The target is a DUF6916 domain-containing protein from Pseudomonas.

Target sequence: MTIESLLPLVGSCFVSQTSHGSMPLYLYSVEALDRRGLPEHFAAPLSLIFSGSTQQMMSQDNYLLEHAEIGSLKLFLVPVVAPGTAPRDSAHYYQALLS

Starting antibody Fv, numbered sequentially along each chain: VH: QVQLVQSGAEVKKPGSSVKVSCKASGYTFTGYYMHWVRQAPGQGLEWIGYIFWNSGKTEYNQKFKDKATITADESTNTAYMELSSLRSEDTAVYYCARFDHDEAYWGQGTLVTVSS VL: DIQMTQSPSTLSASVGDRVTITCSASSSVLVFHWYQQKPGKAPKLLIYTAENLASGVPARFSGSGSGTEFTLTISSLQPDDFATYYCHQEKSKYWTFGQGTKVEVK

Modelled complex:
């Protein structure tokens, strides 16, 4: 997955199927992180921020996400504080890192 | 509590334009999509397009790309939709709408009537 | 280019009836919702992501389906449920609505 392929998907819904039902997550932002000394042939890691319902909290874990355009992705999601641009108390936020 | 409040009803002549506003209260719409939907009298819902605040990106239903222009003003927490070259078939209720995970927020609707 | 077709277009029912409305998509849909709309009012979300009950919606409403076929069920129709119902899909930020199903007093 490249940043160019992910940026058009910002604001679209990824659906995680869990034992407690389907859990919608919206791709809030995609950002290329600093390489920080990575070898030149490695791509910069990507930070994906997802927003989710305040009525459901997802724990840190691996999740299988479905997306209408790109199919299935297995992502390790970590709960994070709301981004500075996010409305207060409007969602729970999660980060995935891709290399 | 999030509320979307739209500008009042408009009566317009064919060939003119109209600008409908949608003010969000309860929190800013930064980081979310604002959609516009129309409903002609006795008809179903028809998607017009959206604006995404973070990037300023807009997209339109092909049917409306030469009819509608969607903008936003962060300082007033207000989205706008301008309709140009109005015709009688543009008579409809126009809604702003936002979908937020497990909740949907709709404005009350703005009736635009186009008649001579 | 996805089309959403609801069936039936109009349904006459009595209080207490089990009501079933279907929505067929021209291609597979992942992000799917149901709305209720009463005359002179904006649509109200009933079911999100095909099967999840929206906040404040009575338990007599339920949704099911995946792929191209989706169903809204009202287990025992109440007076407040006479309205028009719309299916809704989102693909790559593009929205499509079904044509609507009017549920009216028999």
């Amino acid at each position: 997955m490249t940043i160019e392929s992910l940026l058009p998907l910002v604001g679209s819904c990824f659906v995680s199927q869990t034992s407690h039902g389907s859990m919608p997550l919206y791709l809030y932002s995609v950002e290329a992180l600093d390489r920080r000394g990575l070898p030149e042939h490695f791509a910069a890691p990507l930070s994906l921020i997802f927003s989710g319902s305040t009525q459901q909290m997802m724990s840190q874990d691996n999740y299988l996400l479905e997306h209408a355009e790109i199919g299935s992705l297995k992502l390790f999601l970590v709960p994070v504080v709301a981004p500075g641009t996010a409305p207060r108390d409007s969602a729970h936020y999660y980060q995935a890192l891709l290399s | 509590q999030v509320q979307l409040v739209q500008s009042g009803a408009e009566v317009k002549k064919p060939g003119s334009s109209v600008k409908v506003s949608c003010k969000a209260s309860g929190y800013t719409f930064t980081g979310y999509y604002m959609h516009w939907v129309r409903q002609a009298p006795g008809q179903g819902l028809e998607w017009i397009g959206y604006i995404f605040w973070n990037s300023g990106k807009t997209e339109y239903n092909q049917k409306f790309k030469d009819k509608a222009t969607i903008t936003a003003d962060e300082s007033t927490n207000t989205a706008y939709m301008e309709l140009s070259s109005l015709r009688s078939e543009d008579t409809a209720v126009y809604y702003c709408a936002r979908f937020d995970h497990d909740e949907a927020y709709w404005g009350q609707g703005t009736l635009v009537t186009v008649s001579s | 280019d996805i089309q959403m077709t609801q069936s039936p277009s109009t349904l006459s029912a009595s209080v207490g009836d089990r009501v079933t409305i279907t929505c067929s998509a021209s291609s597979s849909v992942l992000v799917f919702h149901w709305y209720q709309q009463k005359p002179g009012k904006a649509p109200k979300l009933l079911i999100y992501t095909a099967e999840n009950l929206a906040s404040g919606v009575p338990a007599r409403f339920s949704g099911s389906g995946s792929g191209t076929e989706f169903t809204l069920t009202i287990s025992s129709l109440q007076p407040d449920d006479f309205a028009t119902y719309y299916c809704h899909q989102e693909k790559s930020k593009y929205w499509t609505f079904g044509q609507g199903t009017k549920v009216e007093v028999k």

All structures and binding outcomes described here come from computation, and none was measured.

## Candidate 1: H:Y27D

H: and L: mark the antibody's heavy and light chains, and unprefixed residues belong to the target. H:Y27, in CDR-H1, rested against P87 in a target loop.

Predicted binding was essentially unchanged with aspartate there, and the starting antibody remained the working design. H:D27 still met P87, suggesting that this contact did not require an aromatic ring.

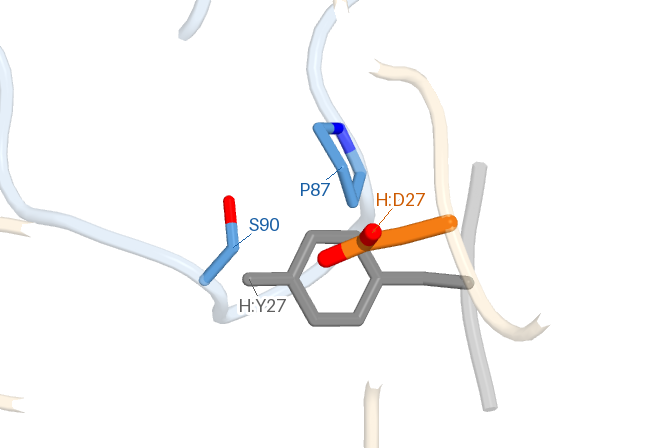
H:Y27D near P87 and S90, with the old side chain in gray, the new one in orange and target residues in blue. Each close-up shows one of several predicted models, with close polar atoms joined by dashes; a bond that most other predictions lack is treated as absent in the text.

## Candidate 2: H:N54R + H:K57R + L:E51P

H:N54 and H:K57, in CDR-H2, had no lasting contact with the target. L:E51, in CDR-L2, hydrogen-bonded to the side chain and backbone of S22.

Predicted binding was improved, and this became the working design. The new contacts were faint: H:R54 grazed Y28, H:R57 brushed P8 and V10, and L:P51 only skimmed S22. Arginine's reach or proline's rigidity may have helped, but the contacts explain little and no edit can be credited alone.

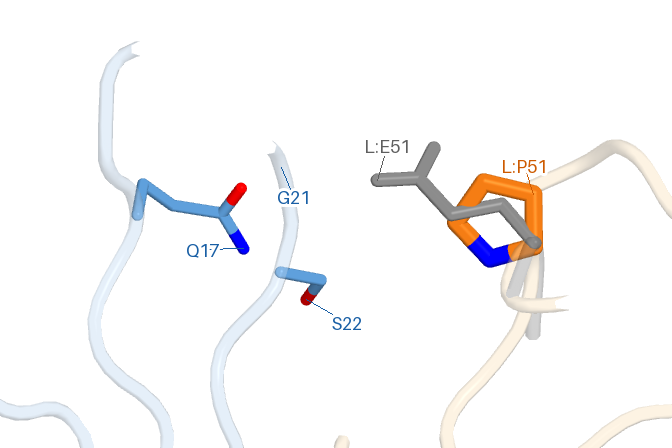
L:E51P beside target residues Q17, G21 and S22.

## Candidate 3: L:E90R

L:E90, in CDR-L3, sat just within reach of the strand residues C13 and Y26.

Reversing its charge was predicted to be deleterious, so the glutamate stayed. L:R90 did form a hydrogen bond to Y26. That apparently failed to offset the cost of fitting a longer, positive side chain here.

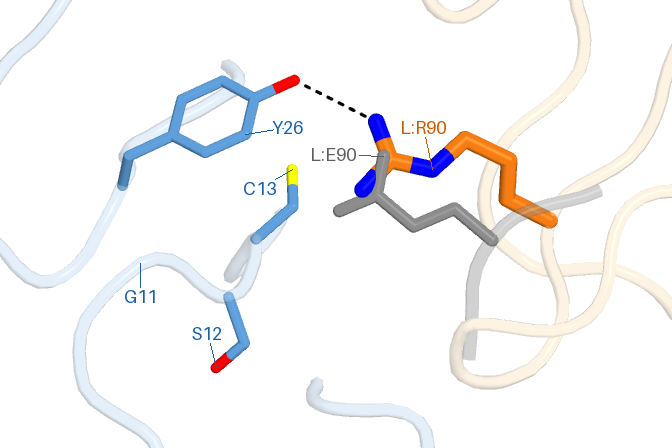
L:E90R with G11, S12, C13 and Y26 of the target.

## Candidate 4: L:N52L

L:N52, in CDR-L2, made a hydrogen bond to the backbone of S22.

The swap to leucine was predicted to be neutral and was not carried forward. L:L52 gave up that bond and leaned on P24 instead, perhaps trading a polar contact for a nonpolar one of similar worth.

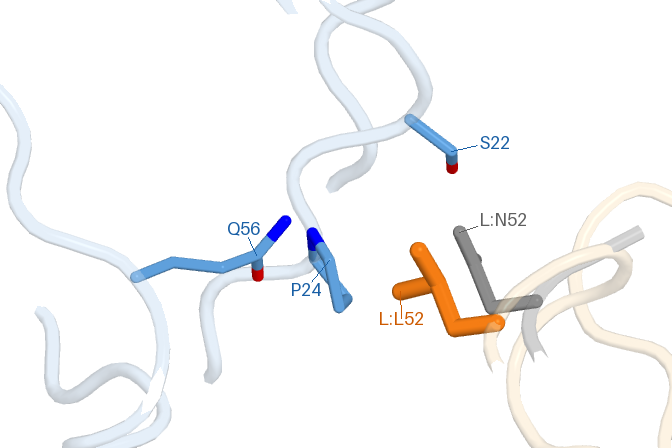
L:N52L near target residues S22, P24 and Q56.

## Candidate 5: H:H101L

H:H101, in CDR-H3, lay against Y26, S51, G52 and S53, hydrogen-bonding to the side chain and backbone of S51.

Leucine left predicted binding about the same, and the working design kept histidine. H:L101 touched Y26, S51, G52 and A91 without the hydrogen bonds, while H:F52 lost contact with V10. Nonpolar packing seemed able to substitute for the bonds to S51.

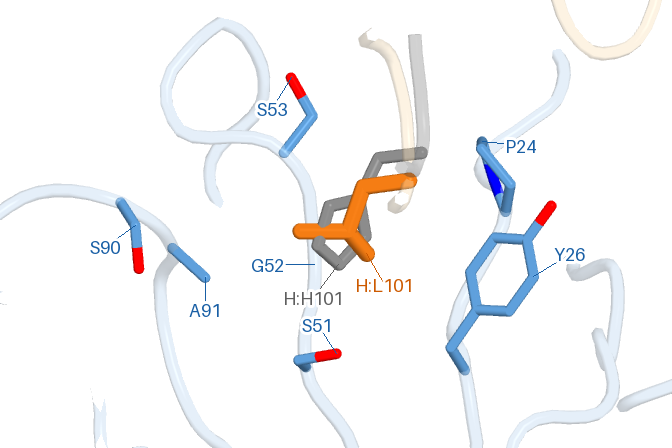
H:H101L among P24, Y26, S51, G52, S53, S90 and A91.

## Candidate 6: H:Y33V

H:Y33, in CDR-H1, covered G11 and donated a hydrogen bond to the backbone of V10.

With valine, predicted binding was stronger, and the edit entered the working design. H:V33 kept the G11 contact, and L:K93 in CDR-L3 now bonded to the V10 backbone. Glycine leaves the target's main chain exposed, and a compact side chain may have let the antibody settle against it more comfortably.

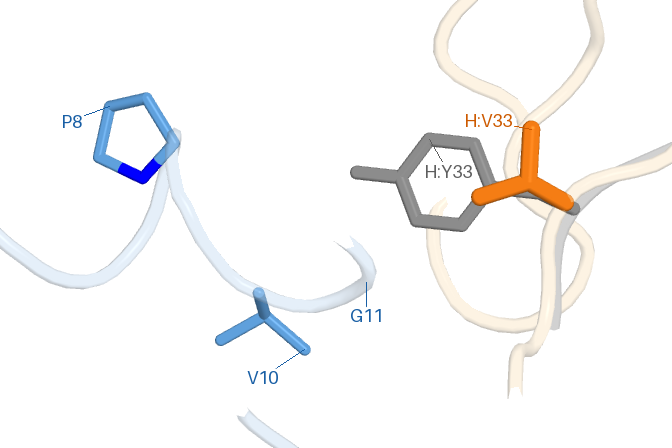
H:Y33V facing P8, V10 and G11 of the target.

## Candidate 7: H:Y27I + H:Y32F + L:Y48N

H:Y27 touched P87, while its CDR-H1 neighbor H:Y32 had no consistent partner. The framework residue L:Y48 lay against P24.

Predicted binding was much weaker, and all three edits were dropped. The antibody shifted on the target. H:I27 met P87 and H:F32 reached P87 and S90, but L:N48 lost hold of P24. Despite fresh heavy-chain contacts elsewhere, L:T49 left V15, and the backbone bonds from L:N52 to S22 and H:R54 to Y28 disappeared.

Aromatic rings stack well on proline, and position H:27 had already tolerated aspartate, so losing L:Y48 is a plausible cause. That edit was not tested alone, however.

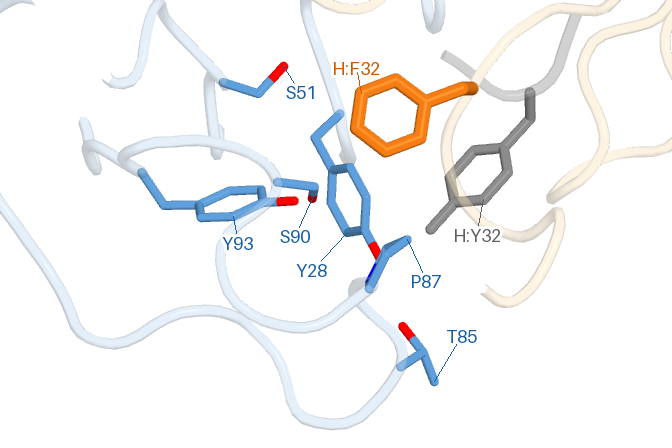
H:Y32F with Y28, S51, T85, P87, S90 and Y93 of the target.

## Candidate 8: H:H101F

H:H101 still sat against Y26 and the S51 to S53 stretch, with hydrogen bonds to S51 and the G52 backbone.

Phenylalanine was predicted to destabilize the complex and was not adopted. H:F101 kept those neighbors and added A91, but made no hydrogen bonds. Leucine had also lacked them without penalty, albeit in an earlier working design, so the larger, rigid ring may simply have fitted poorly.

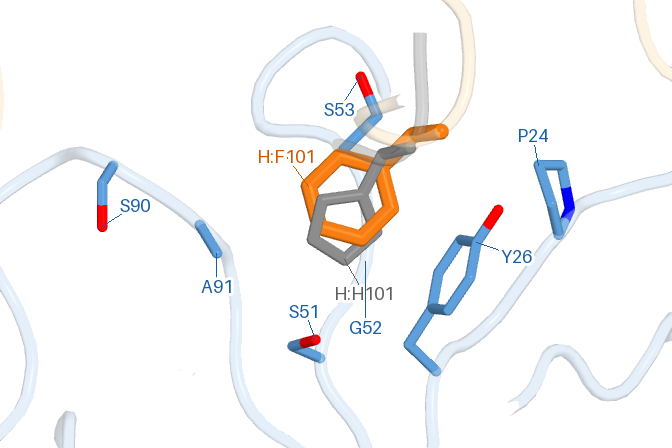
H:H101F surrounded by P24, Y26, S51, G52, S53, S90 and A91.

## Candidate 9: H:Y32H + L:K91R + L:S92A

H:Y32 had no stable target contact. In CDR-L3, L:K91 touched A68 and L:S92 touched E69.

Together the edits were predicted to be neutral, leaving the working design as it was. H:H32 grazed P87, while L:R91 and L:A92 kept their predecessors' partners. These fairly conservative swaps probably preserved the fit, though opposing effects could have cancelled.

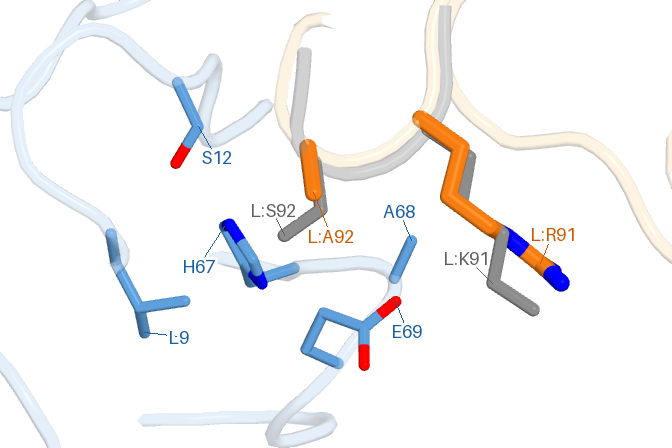
L:S92A and L:K91R near L9, S12, H67, A68 and E69.

## Candidate 10: H:T28E

H:T28, in CDR-H1, made only glancing contact with P87.

Predicted binding showed no real change, and threonine was retained. H:E28 was just as marginal, as would suit a position on the rim of the interface. Elsewhere, L:E90 gained a hydrogen bond to Y26 without evident benefit.

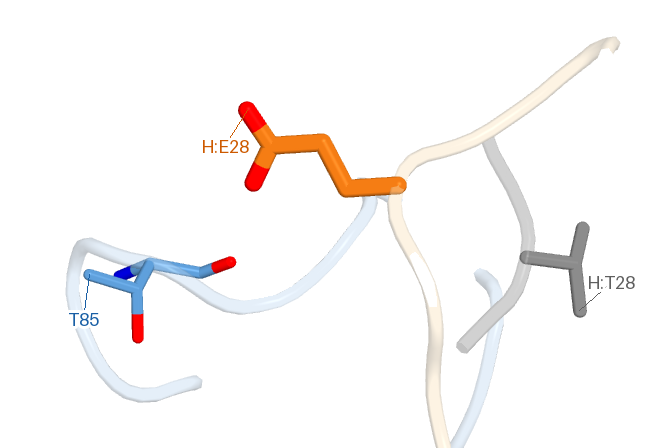
H:T28E near T85, with the old binder overlaid on the new pose.

## Candidate 11: H:S55Y

H:S55, in CDR-H2, did not engage the target consistently.

Tyrosine was predicted to stabilize the complex and joined the working design. H:Y55 reached the target's L7 and V10, and covering these hydrophobic side chains with a large ring probably supplied the gain. H:F52 also picked up G11 and L:E90 engaged Y26, while H:H101 lost its bond to the S51 backbone.

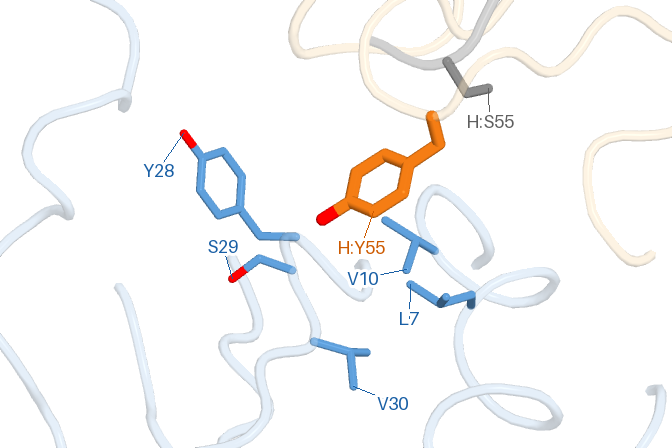
H:S55Y with target residues L7, V10, Y28, S29 and V30.

## Candidate 12: L:S92A

L:S92 now both touched E69 and hydrogen-bonded to it.

Tried alone, alanine left predicted binding unchanged and was not kept. L:A92 stayed against E69 without the bond. That bond was apparently worth little, perhaps because water can satisfy a loop glutamate equally well.

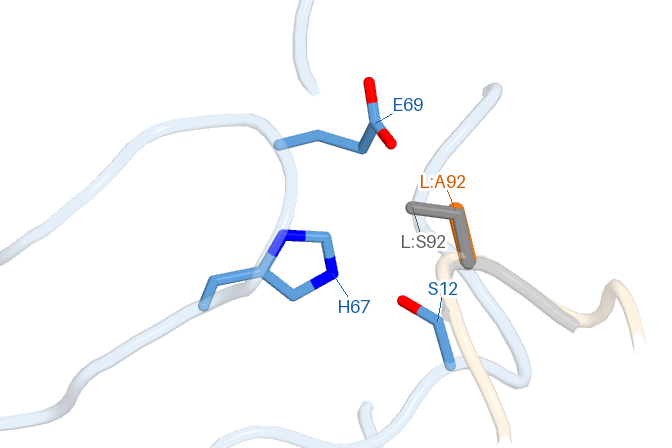
L:S92A beside S12, H67 and E69 of the target.

## Candidate 13: L:Y94S

L:Y94, in CDR-L3, had no regular partner on the target.

Replacing it with serine was predicted to be neutral, and the working design stood. L:S94 did not engage the target either. H:Y32 lost a contact with P87 and L:S92 its bond to E69, again suggesting that the latter was dispensable.

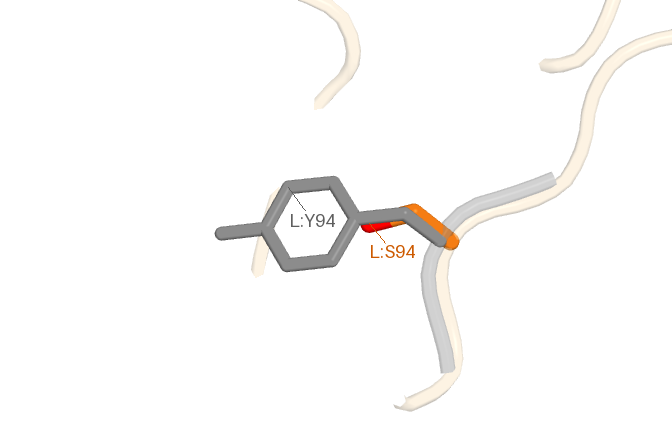
L:Y94S, with no target residue close enough to be drawn.

## Candidate 14: H:F52L

H:F52, in CDR-H2, rested on V10 and G11.

Leucine improved predicted binding, giving a new working design. H:L52 held only V10, but neighboring H:Y55 gained a hydrogen bond to the V30 backbone. CDR-H3 also rearranged: H:D100 took up Y26, and H:H101 moved from Y26, S51 and S53 toward T54. The smaller side chain may have given the heavy-chain loops room to seat better.

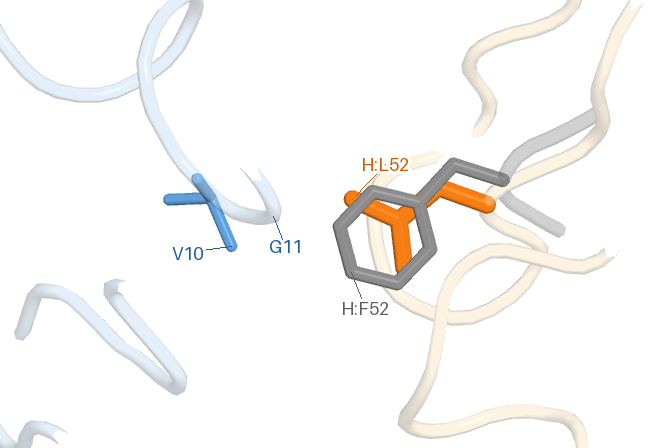
H:F52L against target residues V10 and G11.

## Candidate 15: H:G26L + H:Y32G + H:R57E

In CDR-H1, H:G26 shared a backbone-to-backbone hydrogen bond with R88, and H:Y32 now lay against Y28 and P87 while bonding to Y93. H:R57 rested on P8.

Predicted binding was reduced, and the edits were discarded. H:L26 and H:G32 no longer held the target, and H:E57 only brushed P8. H:Y55 lost its V30 bond, and CDR-H3 slipped back toward its earlier contacts. Removing a well-seated tyrosine could explain this, as could replacing a flexible glycine or reversing a charge, and this candidate cannot separate them.

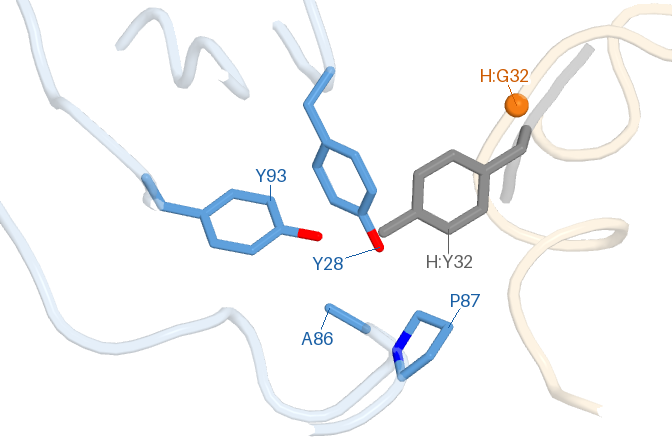
H:Y32G near Y28, A86, P87 and Y93 of the target.

## What the target wants

The best design was candidate 14, carrying H:Y33V + H:F52L + H:N54R + H:Y55's parent edit H:S55Y + H:K57R + L:E51P. Its predicted binding was far stronger than the starting antibody's, and its interface was modelled with confidence.

Final sequence: VH: QVQLVQSGAEVKKPGSSVKVSCKASGYTFTGYVMHWVRQAPGQGLEWIGYILWRYGRTEYNQKFKDKATITADESTNTAYMELSSLRSEDTAVYYCARFDHDEAYWGQGTLVTVSS VL: DIQMTQSPSTLSASVGDRVTITCSASSSVLVFHWYQQKPGKAPKLLIYTAPNLASGVPARFSGSGSGTEFTLTISSLQPDDFATYYCHQEKSKYWTFGQGTKVEVK

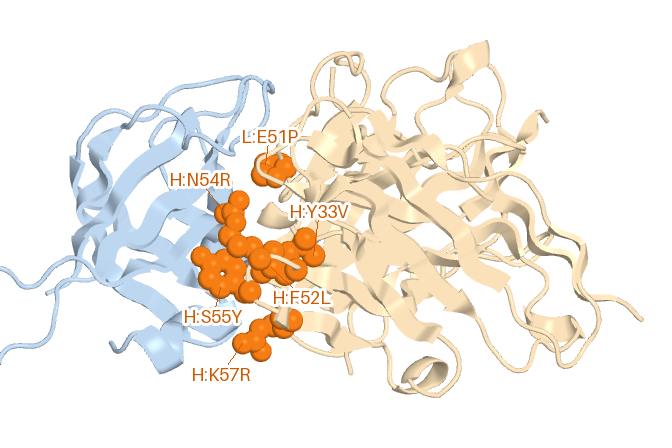
The final complex, with the target in pale blue, the binder in pale orange and side chains that differ from the start as orange spheres.

The clearest lessons concern the patch around L7, V10 and G11. The predictions favor compact aliphatic side chains close in, at H:33 and H:52, and a tyrosine at H:55 to reach the hydrophobic residues beyond. The flanking arginines, H:R54 bonded to Y28 and T85 and H:R57 against P8, were favored only as a package with L:P51.

In the final model, CDR-H3 supplied polar partners for S51 to T54 through H:D100, H:D102 and H:E103, and H:R98 formed a salt bridge with D89, though none of these was edited. The light chain covered C13, V15 and P24, with L:K93 bonded to the backbone of P8 and V10. Histidine or leucine suited H:101, while H:27, H:28, L:52, L:92 and L:94 each tolerated the single substitution tried.

The predictions argue against phenylalanine at H:101 and arginine in place of L:E90 beside Y26. More tentatively, since the evidence comes from combined edits, they favor keeping L:Y48 on P24, H:Y32 against Y28 and P87, and glycine at H:26.